# Nanobody variants against a Pandoraea DUF6966 protein

The nanobody covered a mostly helical surface of a DUF6966 domain-containing protein from Pandoraea. Acidic side chains lay along this face among leucines, a lysine and a tryptophan, with a loop at one edge.

Target sequence: MGPKTQELVEVLTKLADLLKTNGGQHWRAWLLRAKARLENADYSGIEYLLQAYGGMGSFNDFVAAQSAIDGQPTGKPGYVELNDEIDGLRTKAWELATDVKRNHEVQRT

Starting nanobody: EVQLLESGGGEVQPGGSLRLSCAASGFTFSFHRMSWYRQAPGKQREWVSTILVLGTTYYAESVKGRFTISRDNAKNTLYLQMSSLRAEDTAVYYCAKLRFGPNKNYELGPVSYWGQGTLVTVKP

Co-folded model of the target and the binder:
Amino acid sequence: MGPKTQELVEVLTKLADLLKTNGGQHWRAWLLRAKARLENADYSGIEYLLQAYGGMGSFNDFVAAQSAIDGQPTGKPGYVELNDEIDGLRTKAWELATDVKRNHEVQRT
Amino acid sequence: EVQLLESGGGEVQPGGSLRLSCAASGFTFSFHRMSWYRQAPGKQREWVSTILVLGTTYYAESVKGRFTISRDNAKNTLYLQMSSLRAEDTAVYYCAKLRFGPNKNYELGPVSYWGQGTLVTVKP
């Protein structure tokens, strides 16, 4: 596993931890499935991860929120910072994954 | 609270150089794409340059070869090295924190926070 793929696995681990709560279970499961493929040196993990980054309702649009059971709206400082960190880590994951994909396509020539 | 504080603006002769700095706080600087924008008197704010999380850089055509964007993640600071300055570079320069956007058109990237700006004046 190359250095960028190793770094991507680390980013996905941190991101999945942030998604344990606040409505993140769907995307957490997606990210962990991608991570598992990468840990097994399975390039399809890159393509699977990148499928999460698409149109309306995709991972691009995910916002962590406080549980509706509590009845409290989002917007307290902890959730602003959490969503900011999620945004940064998903950006880094996308950049790493697209770099790995580019390198893989070059090596096939 | 996100804060972006620009510095390094001033007056300079044509052909001169300036280095702008943007001190960032209130977020994990190294996780975010950052940009410079500028606004000349009476004009709309325009994109100047973007640096990605992994360090790849992009420039508006009008500044390519003259301006260099860089970042120091250890100091939470964004830089713009400007050289070969021209009268049309006169503007207020803004540091900008971006949020994620998968499209590659970085001149229209979604800005989540703006700095206060620093004035650069290139004398005629």

All structures and binding effects described here were inferred by computation, not observed in experiments. Each candidate carried one edit to the template, meaning the best design up to that point. Residues are numbered sequentially along each chain, not by an antibody scheme.

## 1. Asparagine in place of Val53

With asparagine in place of Val53 in the binder's CDR2, the predicted interface became far weaker. Valine had rested against target Thr91 and Lys92 and made a backbone hydrogen bond to Glu95. The candidate could not be placed reliably, but a polar amide probably suited this contact less well than a compact hydrophobic group. Valine stayed.

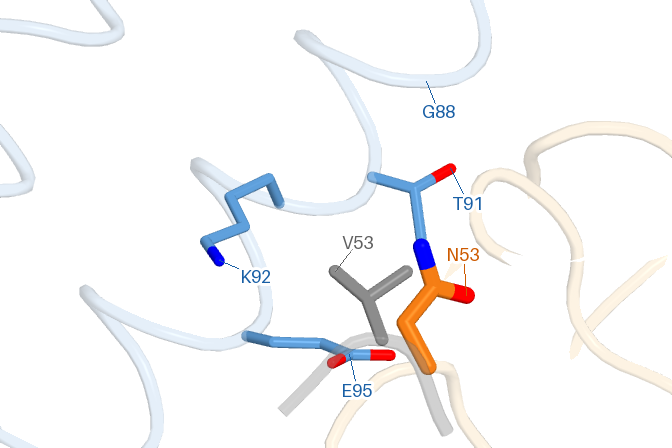
Asparagine (orange) in place of Val53 (gray), with target Thr91, Lys92 and Glu95 in blue. Throughout, dashed lines are the polar contacts of just the one model drawn; only those that persist from model to model count as bonds in the text.

## 2. Asparagine in place of Arg33

Owing to asparagine in place of Arg33 in CDR1, the modelled complex weakened. Arginine had formed a salt bridge with target Glu95 and leaned on Thr91. No dependable structure emerged, though a short, neutral asparagine could not have supplied that charge pair. The edit was dropped.

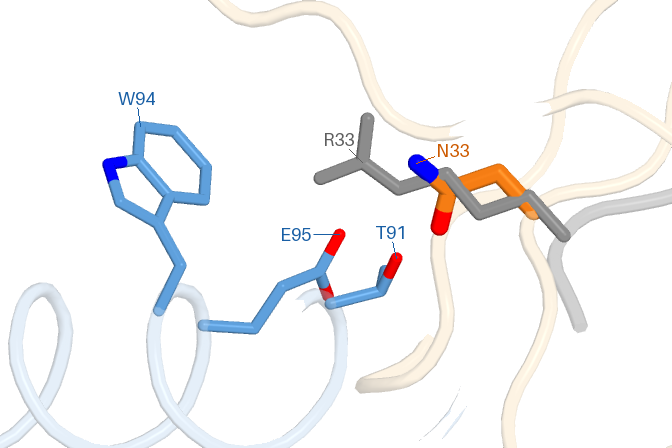
Asparagine in place of Arg33, near target Thr91, Trp94 and Glu95.

## 3. Tyrosine in place of Arg99

By the model's reckoning, the candidate with tyrosine in place of Arg99 was a weaker binder than the template. This CDR3 arginine had only grazed target Asp87, and the candidate's position on the target was uncertain. Positive charge near an acidic surface may have helped even without close contact, and arginine was retained.

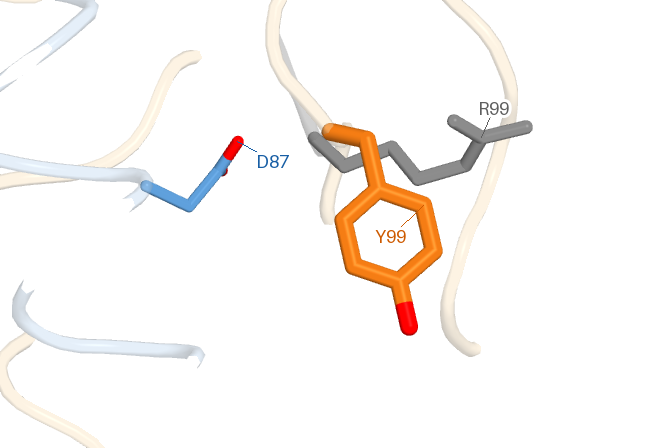
Tyrosine in place of Arg99, with target Asp87.

## 4. Tyrosine in place of Phe100

After tyrosine was put in place of Phe100 in CDR3, the computed affinity was far lower. Phenylalanine had nestled among target Tyr53, Asn60, Thr91 and Trp94, with a backbone hydrogen bond to Asp87. The candidate had no well-defined binding mode and was set aside. The site may have lacked either room or a hydrogen-bond partner for the added hydroxyl.

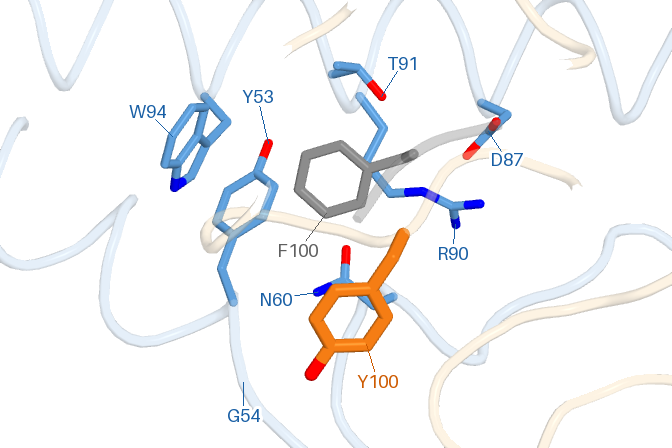
Tyrosine in place of Phe100, among target Tyr53, Asn60, Asp87, Thr91 and Trp94.

## 5. Leucine in place of Pro102

In silico, leucine in place of Pro102 in CDR3 raised affinity for the target. Proline had only brushed target Asn60 and Trp94, whereas leucine packed against target Tyr53, Gly54 and Trp94. Its longer hydrophobic side chain probably reached the aromatic rings more fully. This candidate became the template.

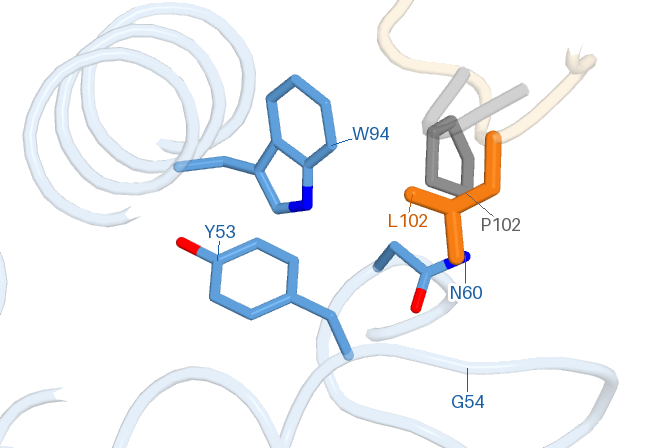
Leucine in place of Pro102, beside target Tyr53, Gly54, Asn60 and Trp94.

## 6. Glycine in place of Phe27

Compared with the template, glycine in place of Phe27 in CDR1 produced roughly equivalent predicted binding. Both residues made only glancing contact with target Asp84, suggesting that the ring contributed little there. Binder Thr28 gained a backbone hydrogen bond to Asp84 without evident net benefit, and the edit was not kept.

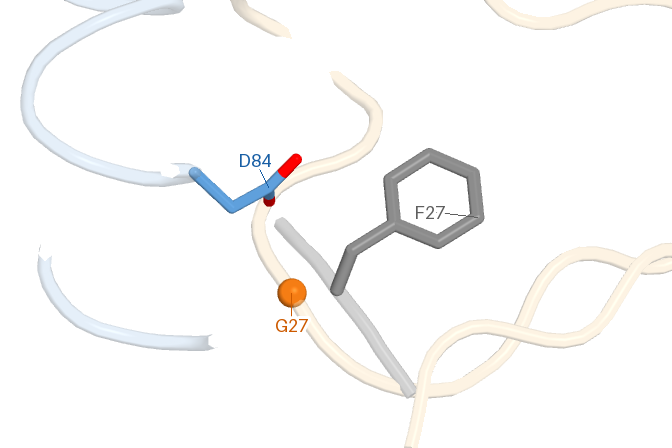
Glycine in place of Phe27, with target Asp84.

## 7. Threonine in place of Leu54

With threonine in place of Leu54 in CDR2, the modelled interface became much weaker. Both residues lay against target Glu95 and Leu96 and made a backbone hydrogen bond to Glu95, so the contacts did not explain the loss. The smaller, more polar threonine may have covered the patch less well. Leucine remained.

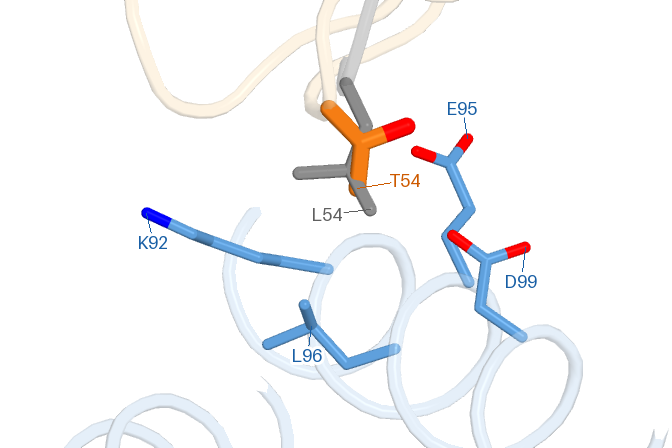
Threonine in place of Leu54, near target Lys92, Glu95 and Leu96.

## 8. Tyrosine in place of Phe31

Owing to tyrosine in place of Phe31 in CDR1, the predicted complex strengthened. In the template, phenylalanine had covered target Gly88 and Leu89. Tyrosine kept those contacts and also reached Glu85 and Lys92, although binder Leu102 lost contact with target Tyr53. A ring with a polar tip plausibly suited this nonpolar patch with charged edges. The edit was carried forward.

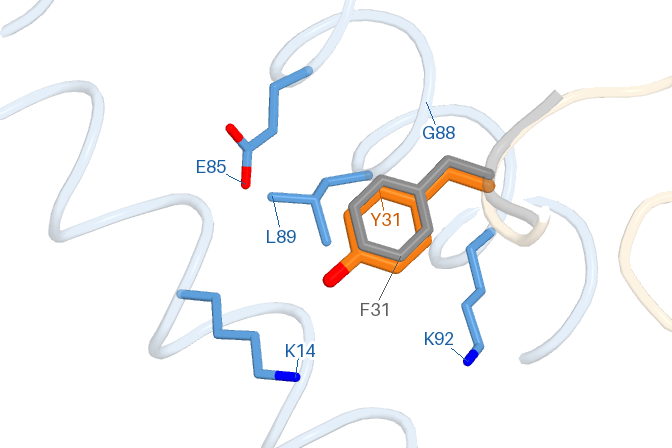
Tyrosine in place of Phe31, among target Lys14, Glu85, Gly88, Leu89 and Lys92.

## 9. Tyrosine in place of Phe27

As modelled, the candidate with tyrosine in place of Phe27 was about as good a binder as the template. Either ring merely skimmed target Asp84, as expected of a peripheral position. Binder Leu102 regained its contact with target Tyr53, but the template did not change.

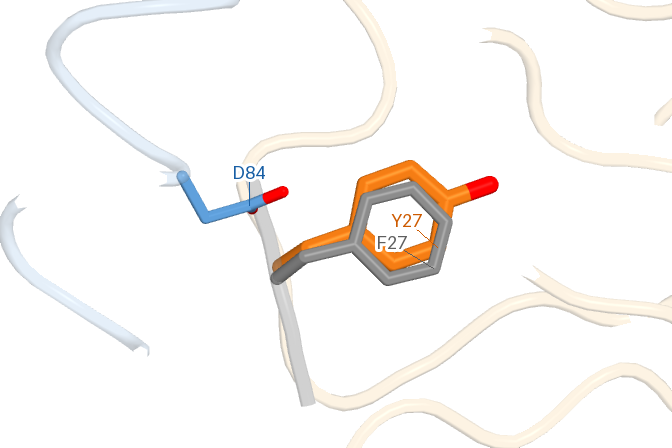
Tyrosine in place of Phe27, with target Asp84.

## 10. Tyrosine in place of Leu54

After tyrosine was put in place of Leu54, the predicted affinity was much lower. Tyrosine preserved the contacts with target Glu95 and Leu96, added packing against Glu7 and Lys92, and hydrogen-bonded to Glu7. These gains did not account for the result, though fitting in the bulky ring may have carried a cost. The edit was discarded.

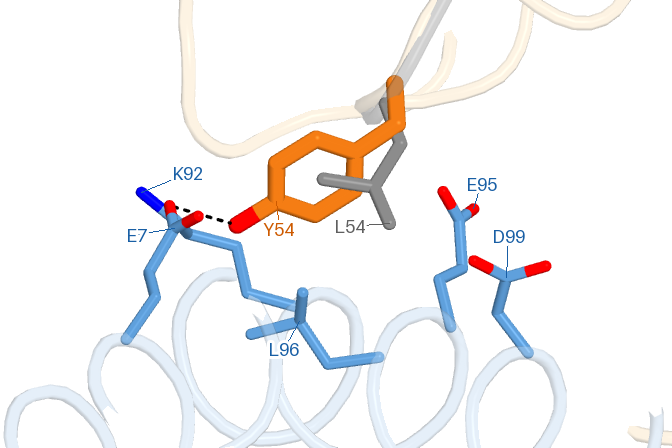
Tyrosine in place of Leu54, near target Glu7, Lys92, Glu95 and Leu96.

## 11. Lysine in place of Leu54

In silico, lysine in place of Leu54 sharply lowered affinity. Leucine had lain against target Glu95 and Leu96, and no trustworthy arrangement was found for lysine, despite the nearby glutamate. Together with threonine and tyrosine, this suggested a preference for a medium-sized nonpolar side chain. Leucine was kept.

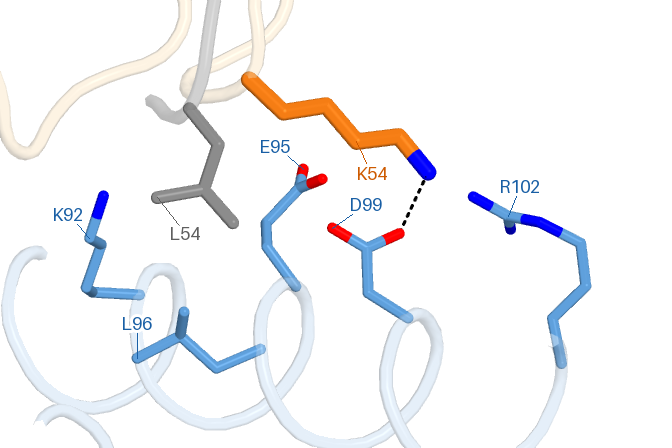
Lysine in place of Leu54, near target Lys92, Glu95, Leu96 and Asp99.

## 12. Isoleucine in place of Arg33

Relative to the template, isoleucine in place of Arg33 produced far looser computed binding. Arginine had paired with target Glu95 and touched Thr91, while the candidate's contacts could not be assigned with confidence. Both a polar and a hydrophobic replacement had now fared worse, pointing to a need for arginine's charge and reach. Arginine stayed.

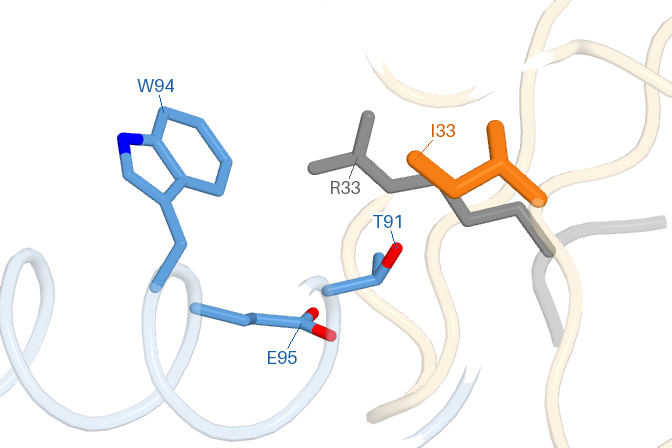
Isoleucine in place of Arg33, near target Thr91, Trp94 and Glu95.

## 13. Tyrosine in place of Arg99

With tyrosine in place of Arg99, this time on the template carrying Tyr31 and Leu102, the predicted interface became far weaker. Either side chain scarcely met target Asp87, but binder Leu102 lost its packing against target Gly54. Arginine may have supported the shape of CDR3 or supplied longer-range attraction. The edit was again dropped.

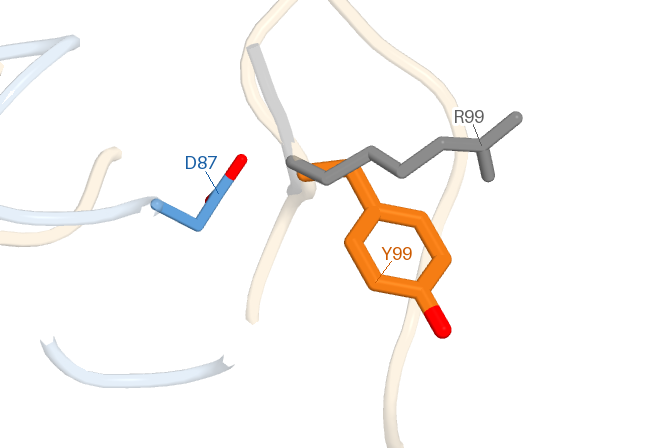
Tyrosine in place of Arg99, beside target Asp87.

## 14. Serine in place of Gly101

Owing to serine in place of Gly101 in CDR3, the modelled complex strengthened. Neither residue touched the target consistently, so contacts offered no explanation. Serine restricts the backbone more than glycine does and may have steadied the loop between binder Phe100 and Leu102. This candidate became the template.

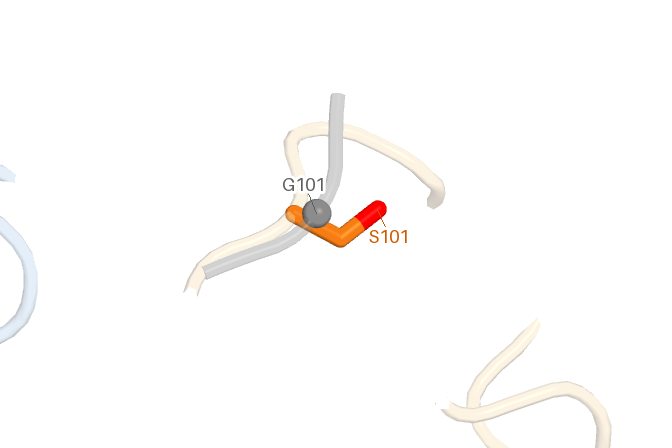
Serine in place of Gly101, with no target residue near enough to show.

## 15. Glutamine in place of Val53

By the model's reckoning, the candidate with glutamine in place of Val53 was a far weaker binder than the template. Valine had fitted against target Thr91, Lys92 and Glu95, with a backbone hydrogen bond to the last. Like asparagine, glutamine gave no reliable placement, again suggesting that an amide suited the site poorly. Valine was retained.

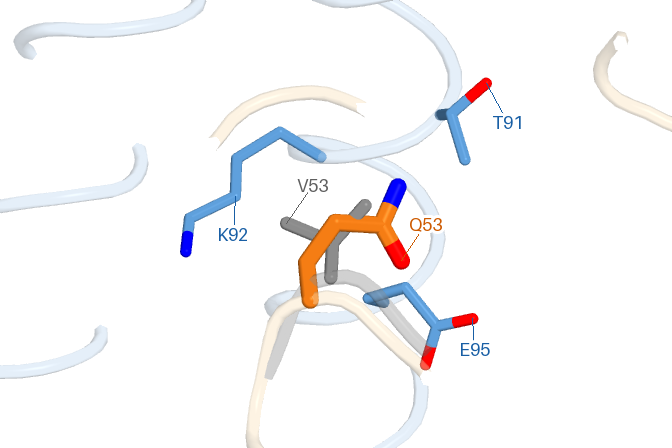
Glutamine in place of Val53, near target Thr91, Lys92 and Glu95.

## 16. Histidine in place of Lys97

After histidine was put in place of Lys97 in CDR3, the expected affinity was far lower. Lysine had formed a salt bridge with target Asp84, whereas the shorter, mostly neutral histidine made no lasting target contact. Binder Tyr113 gained packing and a hydrogen bond with Asp84, apparently too little to replace the charge pair. Lysine stayed.

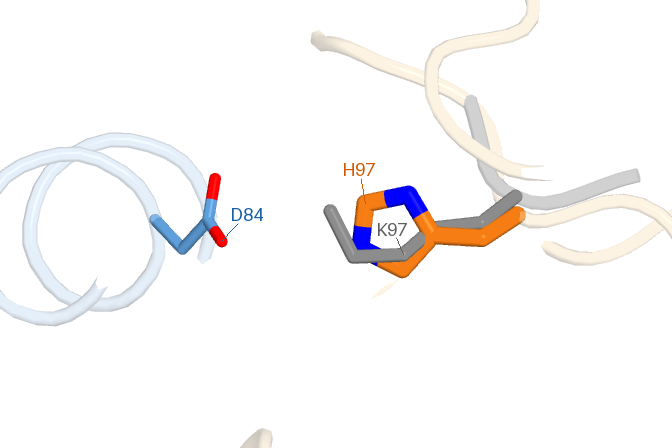
Histidine in place of Lys97, with target Asp84.

## 17. Proline in place of Leu102

In silico, proline in place of Leu102, a return to the starting residue, lowered affinity. Leucine's contacts with target Tyr53, Gly54 and Trp94 gave way to packing against Asn60 alone. This supported the value of reaching the aromatic patch, and leucine was kept.

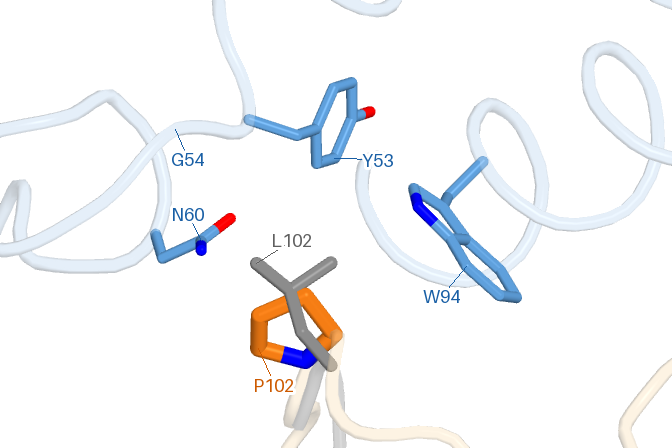
Proline in place of Leu102, beside target Tyr53, Gly54, Asn60 and Trp94.

## The best design and what the target wanted

Candidate 14 was the best overall: EVQLLESGGGEVQPGGSLRLSCAASGFTFSYHRMSWYRQAPGKQREWVSTILVLGTTYYAESVKGRFTISRDNAKNTLYLQMSSLRAEDTAVYYCAKLRFSLNKNYELGPVSYWGQGTLVTVKP

It carried Tyr31, Ser101 and Leu102 and was predicted to bind far better than the starting nanobody. In its confidently modelled interface, binder Tyr31 also hydrogen-bonded to target Lys14, and binder Thr28 to target Glu85.

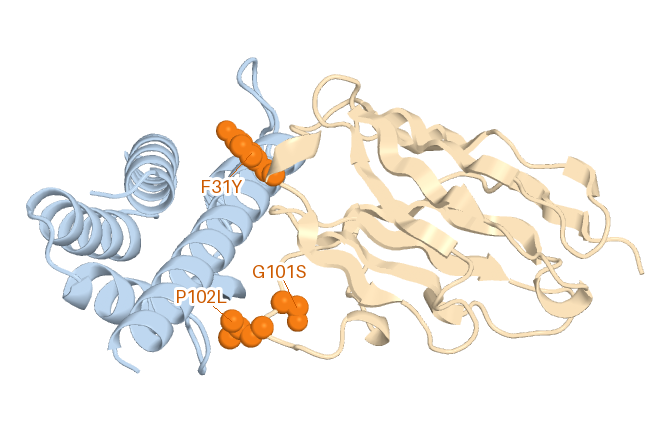
The final complex, with the target pale blue, the binder pale orange and side chains that differ from the start as orange spheres.

The predictions favored long, positively charged binder side chains facing the target's acidic residues: Arg33 at Glu95, Lys97 at Asp84 and, less directly, Arg99 near Asp87. They also favored closely fitted nonpolar groups, with binder Val53 and Leu54 on the helix between target Thr91 and Leu96, and binder Phe100 and Leu102 against target Tyr53 and Trp94. Tyrosine was preferred to phenylalanine at binder position 31, and serine to glycine at 101. Binder His32 and Leu52 made contacts but were not varied, while position 27 tolerated both replacements tried.

The predictions argued against removing those positive charges, putting amides at binder position 53, placing polar, charged or bulky groups at 54, adding a hydroxyl to Phe100, or returning to proline at 102.